The starting design was a 63-residue helical minibinder against a capsular biosynthesis protein from Campylobacter, whose sequence here may represent a single domain.

Target: MTINQKTAIRINQDFKEKYNQLWRKNCLLRENEKRLEKLKPLEEIFIKVCNTVHNLSWFFYNDLKKQDAYYSYCLKIAFKVYSDGFKSEYQLKKMIKQEIKKDIEIRKQSI

Starting design: EERLFRILEREFRKAFRRISRETGITAEDFRAAARGDPRLRERVRRLFLRAALVSFRAYVALQ

Folding the sequences together gives this model.
């Protein structure tokens, strides 16, 4: 085997190795893109629920002592309604209003 | 499910405090928003939604 033949074999092995590394990296990036695309609709739904809870609960919390407690409460309602699921804007608002009403009754009994 | 909400709430509180510091929204701003100031109401709504998004992403990452 000549020096030129040994050099050509080495160059070809280097390109093949670099190509395999780039291929693996590209596969990981594509898999991450697919995962993010699947998650984006779920994020949008959760944020929609959170926004609706915030808008509907605004007049309920006139006497809140801690902002963290108020927003943790909003998050709790949002998580429950999101987990239960809904099929329409009307159903979403109805479910949230029912959760708010339940909490108001509990607070009246505790105070 | 209760355990999963505790993770979500923990990450939410961290994000809420961090974003409040970065944006300069104070306890007085929250009280003014509660009294009906529309500019401050919008600011605190955005803060809540940003913190909720951060907490949701942290929650999903633990699945």
């Amino acid at each position: 085997m000549t020096i030129n033949q040994k050099t050509a074999i080495r160059i070809n092995q280097d390109f093949k190795e670099k190509y395999n590394q780039l291929w693996r990296k590209n596969c990981l990036l594509r898999e991450n893109e697919k995962r993010l695309e699947k998650l984006k609709p779920l994020e949008e739904i959760f944020i929609k629920v959170c926004n609706t809870v915030h808008n509907l609960s605004w007049f309920f919390y006139n006497d809140l002592k801690k902002q963290d407690a108020y927003y943790s409460y909003c998050l709790k309602i949002a998580f429950k309604v999101y987990s239960d699921g809904f099929k329409s804007e009307y159903q979403l608002k109805k479910m949230i209003k029912q959760e708010i009403k339940k909490d108001i009754e509990i607070r009246k009994q505790s105070i | 499910e209760e355990r999963l909400f505790r993770i979500l709430e923990r990450e939410f509180r961290k994000a809420f405090r961090r974003i409040s510091r970065e944006t300069g929204i104070t306890a007085e701003d929250f009280r003014a928003a509660a009294r009906g100031d529309p500019r401050l109401r919008e600011r605190v709504r955005r803060l809540f939604l940003r913190a909720a998004l951060v907490s949701f992403r942290a929650y999903v990452a633990l699945q």

The binder lay across a largely helical site. From its first helix, Phe5, Leu8, Phe12 and Phe16 covered a strip formed by the target's Tyr71, Leu75 and Phe79. Its second helix reached the target's Trp58, Gln67 and Tyr71, and its third ran from the target's Trp58 past His54 and Cys50 to Leu39. All structures and binding effects here were computed rather than measured, and may be mistaken.

## Trial 1: F16S

F16S made predicted binding much weaker. Phe16, in the binder's first helix, had rested against the target's Tyr71. Serine kept no consistent contact, and the binder adopted a different pose. A small polar group probably offered too little nonpolar surface to the tyrosine ring.

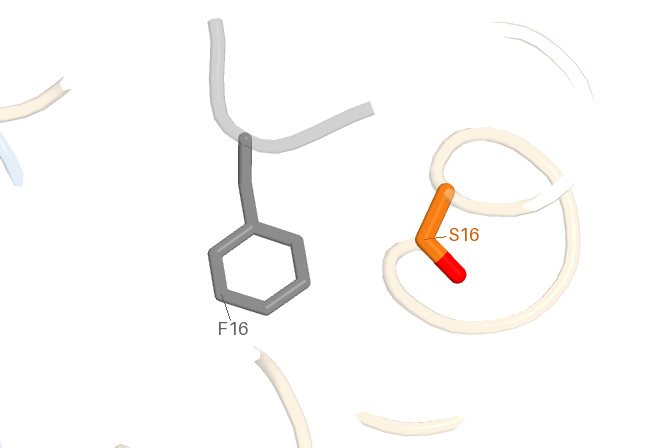
F16S with the old binder overlaid on the new pose, the old side chain gray and the new one orange; target residues, blue in close-ups, are too distant to appear. Only one of the repeated predictions is pictured each time, with dashes for its possible hydrogen bonds; a bond that most other predictions lack is treated as absent in the text.

## Trial 2: F5L

F5L left the prediction essentially unchanged. In the first helix, leucine retained the contacts with the target's Lys76 and Phe79 but lost Leu75, while the binder's Glu9 gained Lys76. A smaller hydrophobic residue apparently sufficed. The incumbent kept Phe5.

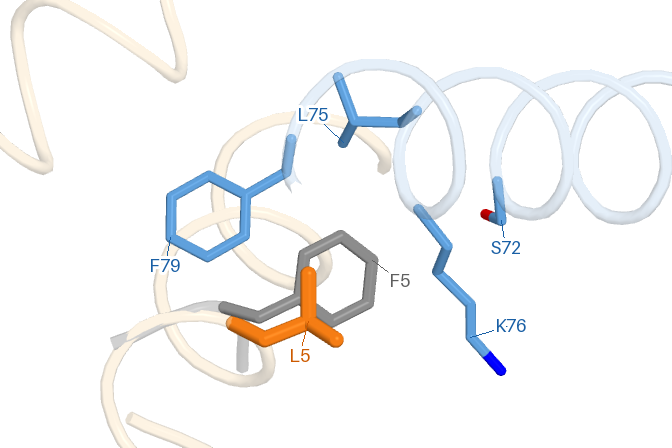
F5L beside the target's Ser72, Leu75, Lys76 and Phe79.

## Trial 3: F56K

F56K came out far behind in the prediction. Phe56, in the third helix, had nestled among the target's Leu42, Glu43, Phe46 and Tyr82. With lysine, the binder could not be placed reliably. Although Glu43 offered an opposite charge, this mostly hydrophobic patch seemed ill suited to a charged residue.

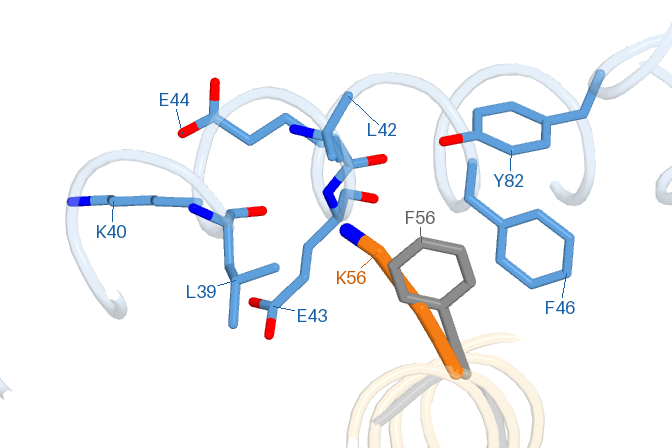
F56K overlaid on the earlier pose, near the target's Leu42, Glu43, Phe46 and Tyr82.

## Trial 4: E1S

With E1S, predicted binding was stronger, and the variant became the incumbent. Both glutamate and serine at the binder's N-terminus only grazed the target's Phe79. The mutation removed a negative charge, but the contacts did not explain the gain.

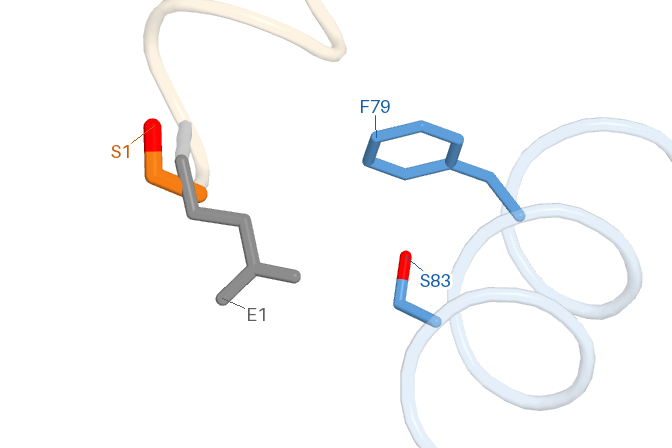
E1S near the target's Phe79 and Ser83.

## Trial 5: R57S

R57S weakened predicted binding and was dropped. Arg57, in the third helix, had lain against the target's Glu43 and formed a salt bridge with it. Serine managed a hydrogen bond to the same residue, which probably could not replace the charge pairing and the longer side chain's contact.

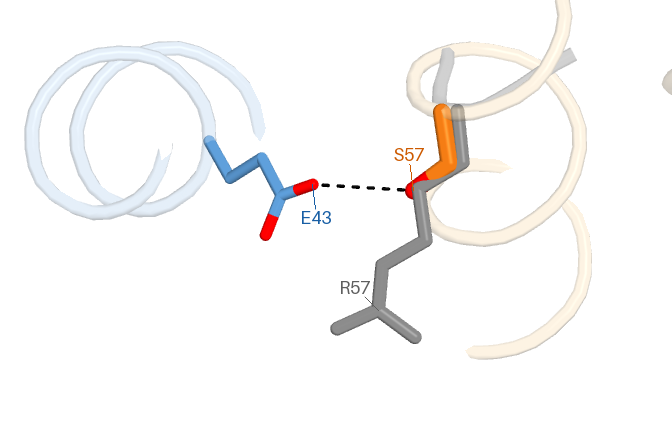
R57S beside the target's Glu43.

## Trial 6: R13Q

R13Q finished level with the incumbent in the prediction and was not kept. Arg13, in the first helix, had made a salt bridge to the target's Asp68 and a hydrogen bond to Ser72. Glutamine merely brushed both, suggesting that these polar links mattered less than the one to Glu43.

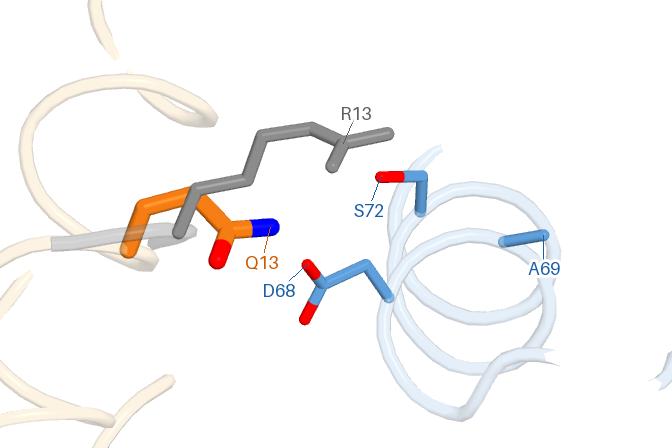
R13Q near the target's Asp68, Ala69 and Ser72.

## Trial 7: L8S

Predicted binding was far weaker with L8S. Leu8, in the first helix, had sat against the target's Leu75 and Phe79, and the serine variant had no dependable docking position. A short polar side chain likely left this hydrophobic surface uncovered.

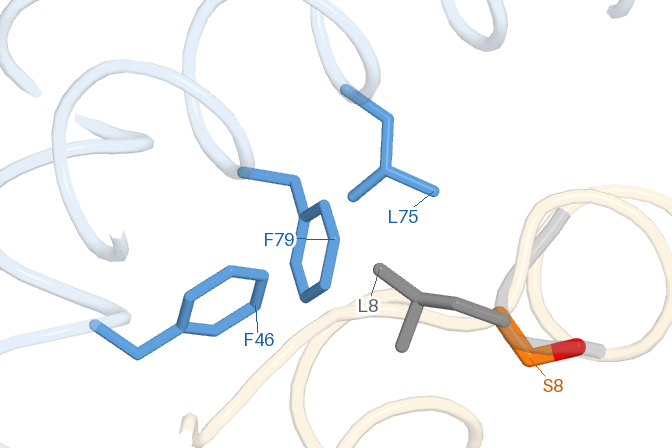
L8S overlaid on the earlier pose, with the target's Phe46, Leu75 and Phe79.

## Trial 8: Y59V

Y59V made no appreciable difference to the prediction. Tyr59, late in the third helix, had touched the target's Phe79, whereas valine made no lasting contact. The ring seemed dispensable, perhaps because the binder's Phe5 and Leu8 also covered Phe79. The incumbent stood.

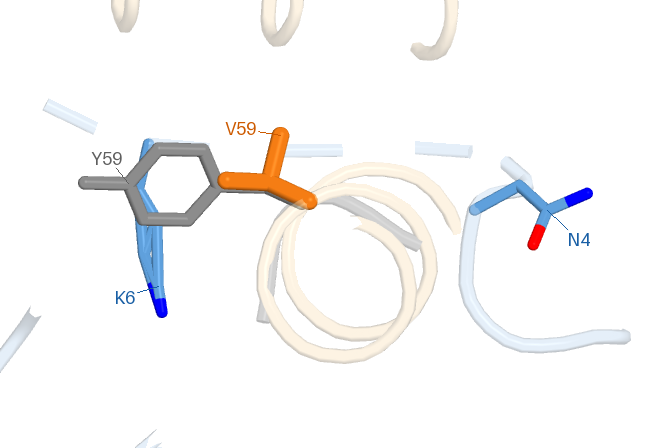
Y59V with the old binder overlaid on the new pose, near the target's Asn4 and Lys6.

## Trial 9: F12Y

F12Y fell far behind in the prediction. Phe12, in the first helix, had fitted against the target's Tyr71 and Leu75. Tyrosine added only a hydroxyl, yet the complex could no longer be modelled with confidence. The site may have lacked room for that group or a hydrogen-bond partner to offset its burial.

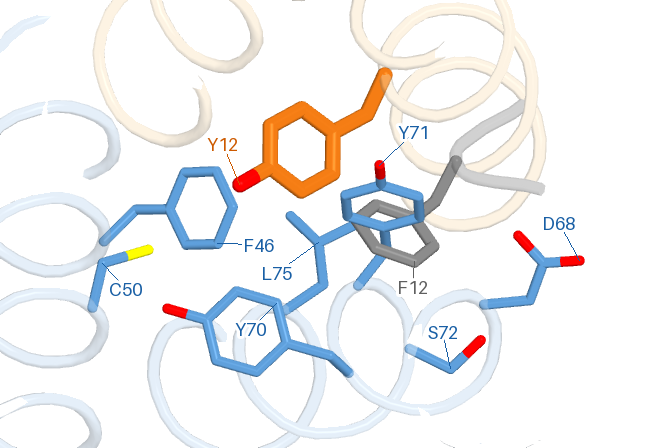
F12Y among target residues including Phe46, Cys50, Tyr71 and Leu75.

## Trial 10: R41Y

R41Y came out ahead in the prediction and joined E1S in the incumbent. Arg41, in the third helix, had leaned on the target's Trp58. Tyrosine kept that contact, lay against His54, and hydrogen-bonded to His54 and Asn55. A ring with a polar tip plausibly suited this mix of aromatic and polar neighbors.

Elsewhere, the binder's Glu9 reached the target's Leu75, Ala34 reached Trp58, and Val44 exchanged its packing against Tyr71 for a backbone hydrogen bond to it.

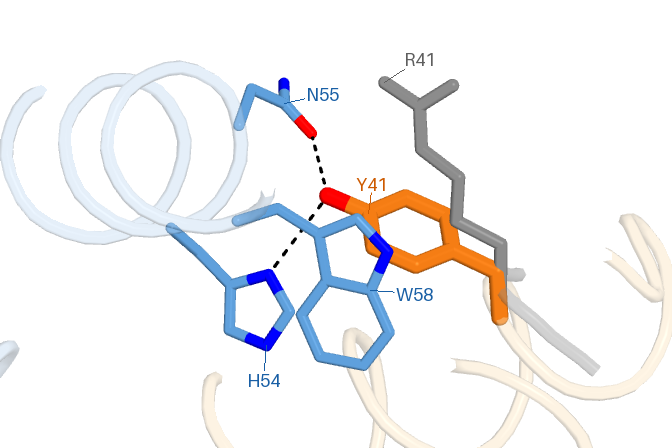
R41Y beside the target's His54, Asn55 and Trp58.

## Trial 11: F48K

F48K left predicted binding much weaker. Phe48, in the third helix, had sat among the target's Cys50, His54, Tyr71 and Cys74. Lysine lay against Trp58 and Tyr70 instead, and the binder shifted. New contacts, including a salt bridge from the binder's Arg13 to Asp68, accompanied losses such as Leu8's contact with Phe79. The largely nonpolar site probably could not accommodate the charge.

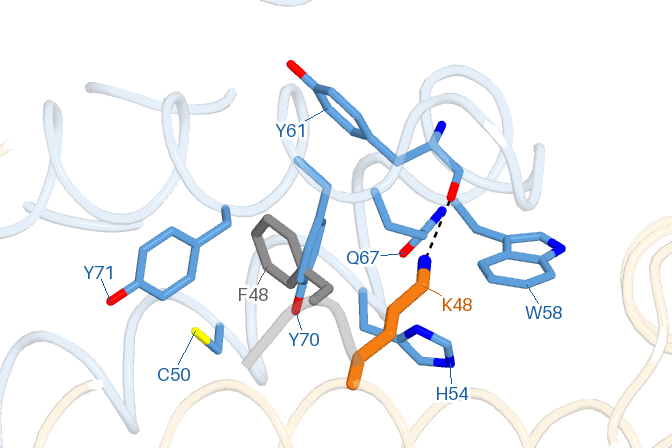
F48K with the target's Cys50, His54, Trp58, Tyr70 and Tyr71.

## Trial 12: A34V

The prediction held steady with A34V. In the second helix, both alanine and valine touched the target's Trp58 and Leu64. The extra bulk was tolerated but found no new partner, and Ala34 stayed.

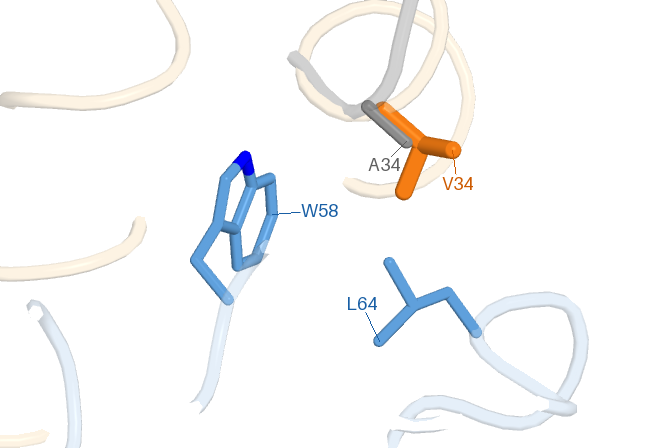
A34V beside the target's Trp58 and Leu64.

## Trial 13: S1T

S1T tied with the incumbent in the prediction. Like serine, threonine at the N-terminus only skimmed the target's Phe79. Either small, uncharged residue appeared acceptable, and Ser1 remained.

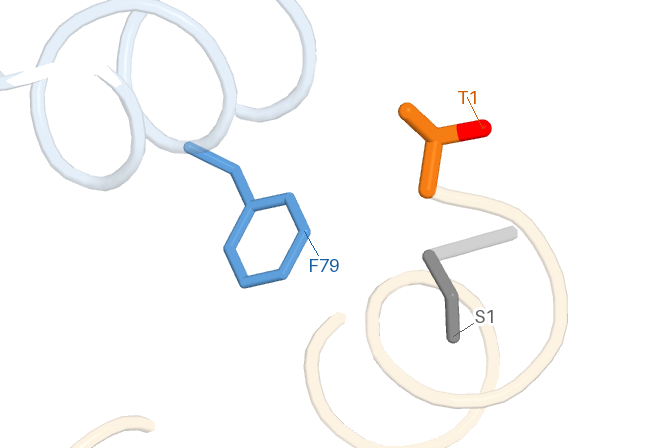
S1T near the target's Phe79.

## Trial 14: F16V

F16V gave stronger predicted binding and was carried forward with E1S and R41Y. Phe16 had been touching the target's Gln67 and Tyr71. Valine kept only Tyr71, which the binder's Leu47 now reached too. A compact hydrophobic group may have let the helices settle around that ring. Together with F16S, this suggested that the position needed nonpolar contact but not an aromatic ring.

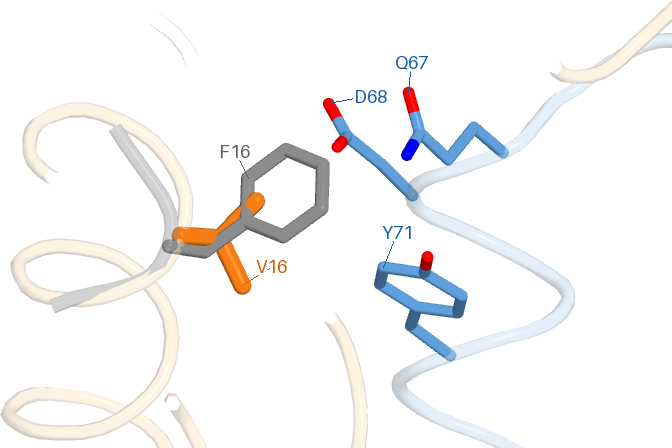
F16V beside the target's Gln67, Asp68 and Tyr71.

## Trial 15: I25V

I25V had no evident effect on predicted binding and was not adopted. Neither side chain in this binder loop made sustained contact with the target, so removing a methyl group had little to disturb at the interface.

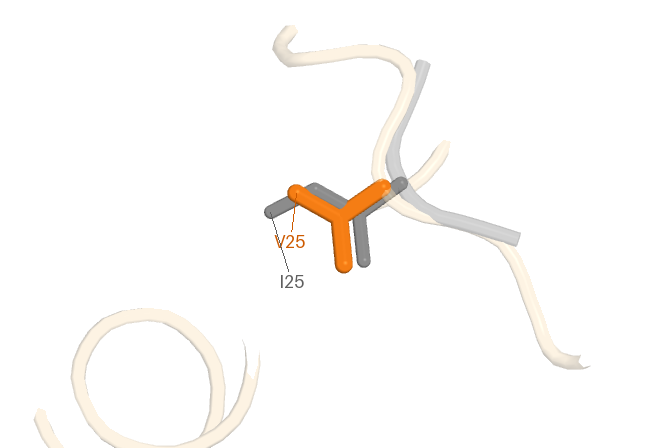
I25V, with no target residue close enough to be drawn.

## Trial 16: F30M

With F30M, the design dropped far behind in the prediction. Phe30, in the second helix, had spanned the target's Trp58, Leu64, Gln67, Tyr70 and Tyr71. Methionine retained only Gln67. The binder shifted, and its Glu9, Val16 and Arg31 lost contact with Leu75, Tyr71 and Lys65, respectively. Hydrophobicity alone seemed insufficient, as a flexible chain likely could not replace a broad, rigid ring.

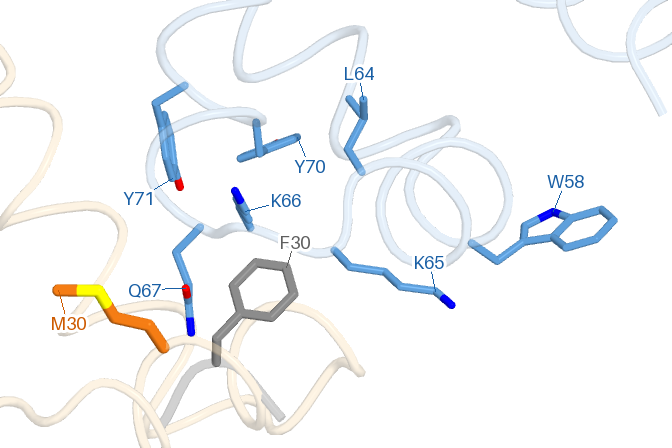
F30M among target residues including Trp58, Leu64, Gln67, Tyr70 and Tyr71.

## Trial 17: R31L

Predicted binding stayed about the same with R31L. In the second helix, arginine and leucine each rested against the target's Lys65. Removing a positive charge beside that lysine brought no apparent benefit, and Arg31 was retained.

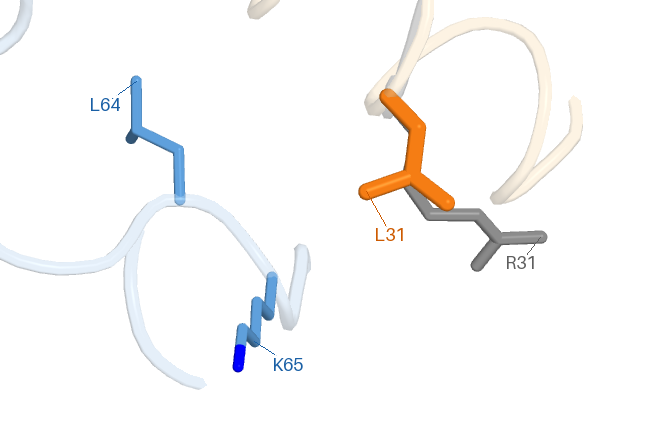
R31L beside the target's Leu64 and Lys65.

## Trial 18: L49F

L49F came out behind in the prediction. Leu49, in the third helix, had met the target's Cys50 and Asn51. Phenylalanine kept both and added Ile47, but the binder's Glu9 lost contact with Leu75. The larger ring may have disturbed the fit, though the contacts gave no clear cause.

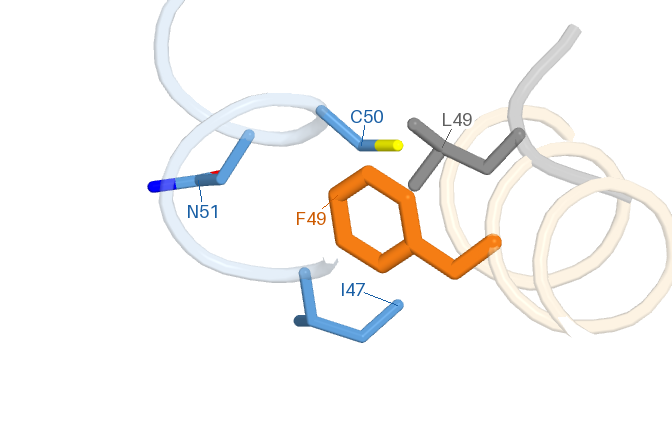
L49F beside the target's Ile47, Cys50 and Asn51.

## Trial 19: L53Y

L53Y neither gained nor lost ground in the prediction. Leu53, in the third helix, had touched the target's Glu43 and Ile47, while tyrosine touched only Ile47. The position apparently had room for a ring without profiting from it, so the incumbent was unchanged.

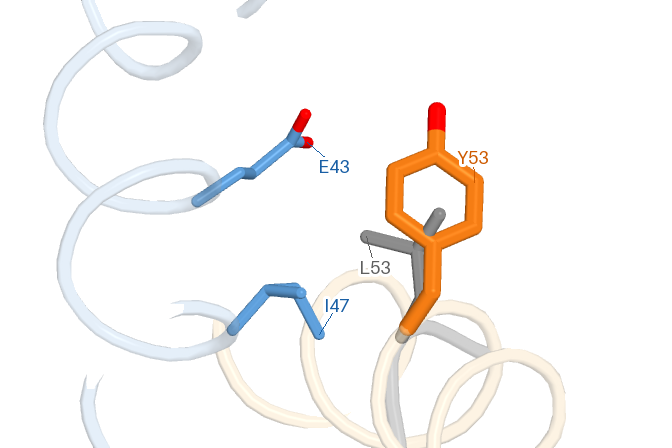
L53Y beside the target's Glu43 and Ile47.

## The final design

The best design carried E1S+F16V+R41Y. Its predicted binding was much stronger than that of the starting design, and its interface was modelled with confidence.

Final design: SERLFRILEREFRKAVRRISRETGITAEDFRAAARGDPRLYERVRRLFLRAALVSFRAYVALQ

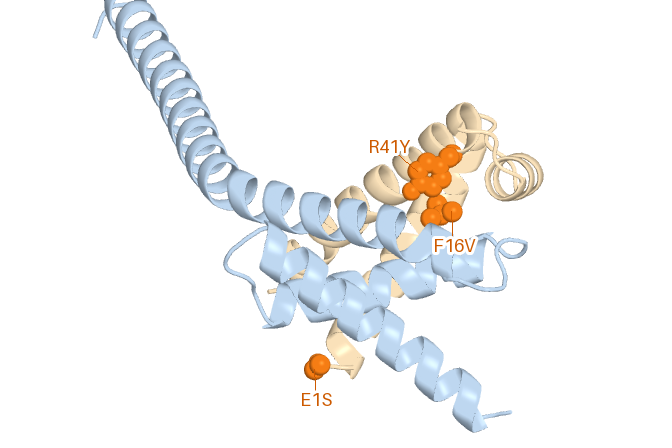
The final complex, with the target pale blue, the binder pale orange and the side chains that differ from the start as orange spheres.

## What the target wanted

The predictions favored a hydrophobic interface carried by the binder's Leu8, Phe12, Phe30, Phe48 and Phe56. Leu8 covered the target's Leu75 and Phe79, and Phe12 met Tyr71 and Leu75. Phe30 filled the region around Trp58 and Tyr70, Phe48 sat between Cys50 and Tyr71, and Phe56 occupied the patch by Phe46 and Tyr82.

Around these, the predictions preferred a compact nonpolar valine at binder position 16 against the target's Tyr71, a hydrogen-bonding tyrosine at 41 by His54 and Asn55, and an arginine at 57 paired with Glu43. Serine or threonine suited position 1, for unclear reasons. Positions 5, 13, 25, 31, 34, 53 and 59 each tolerated the one substitution tried.

The changes to avoid, as predicted, were serine at 8 or 16, lysine at 48 or 56, an added hydroxyl at 12 and methionine in place of the ring at 30. Smaller predicted penalties came from giving up the salt bridge at 57 and enlarging Leu49 to phenylalanine.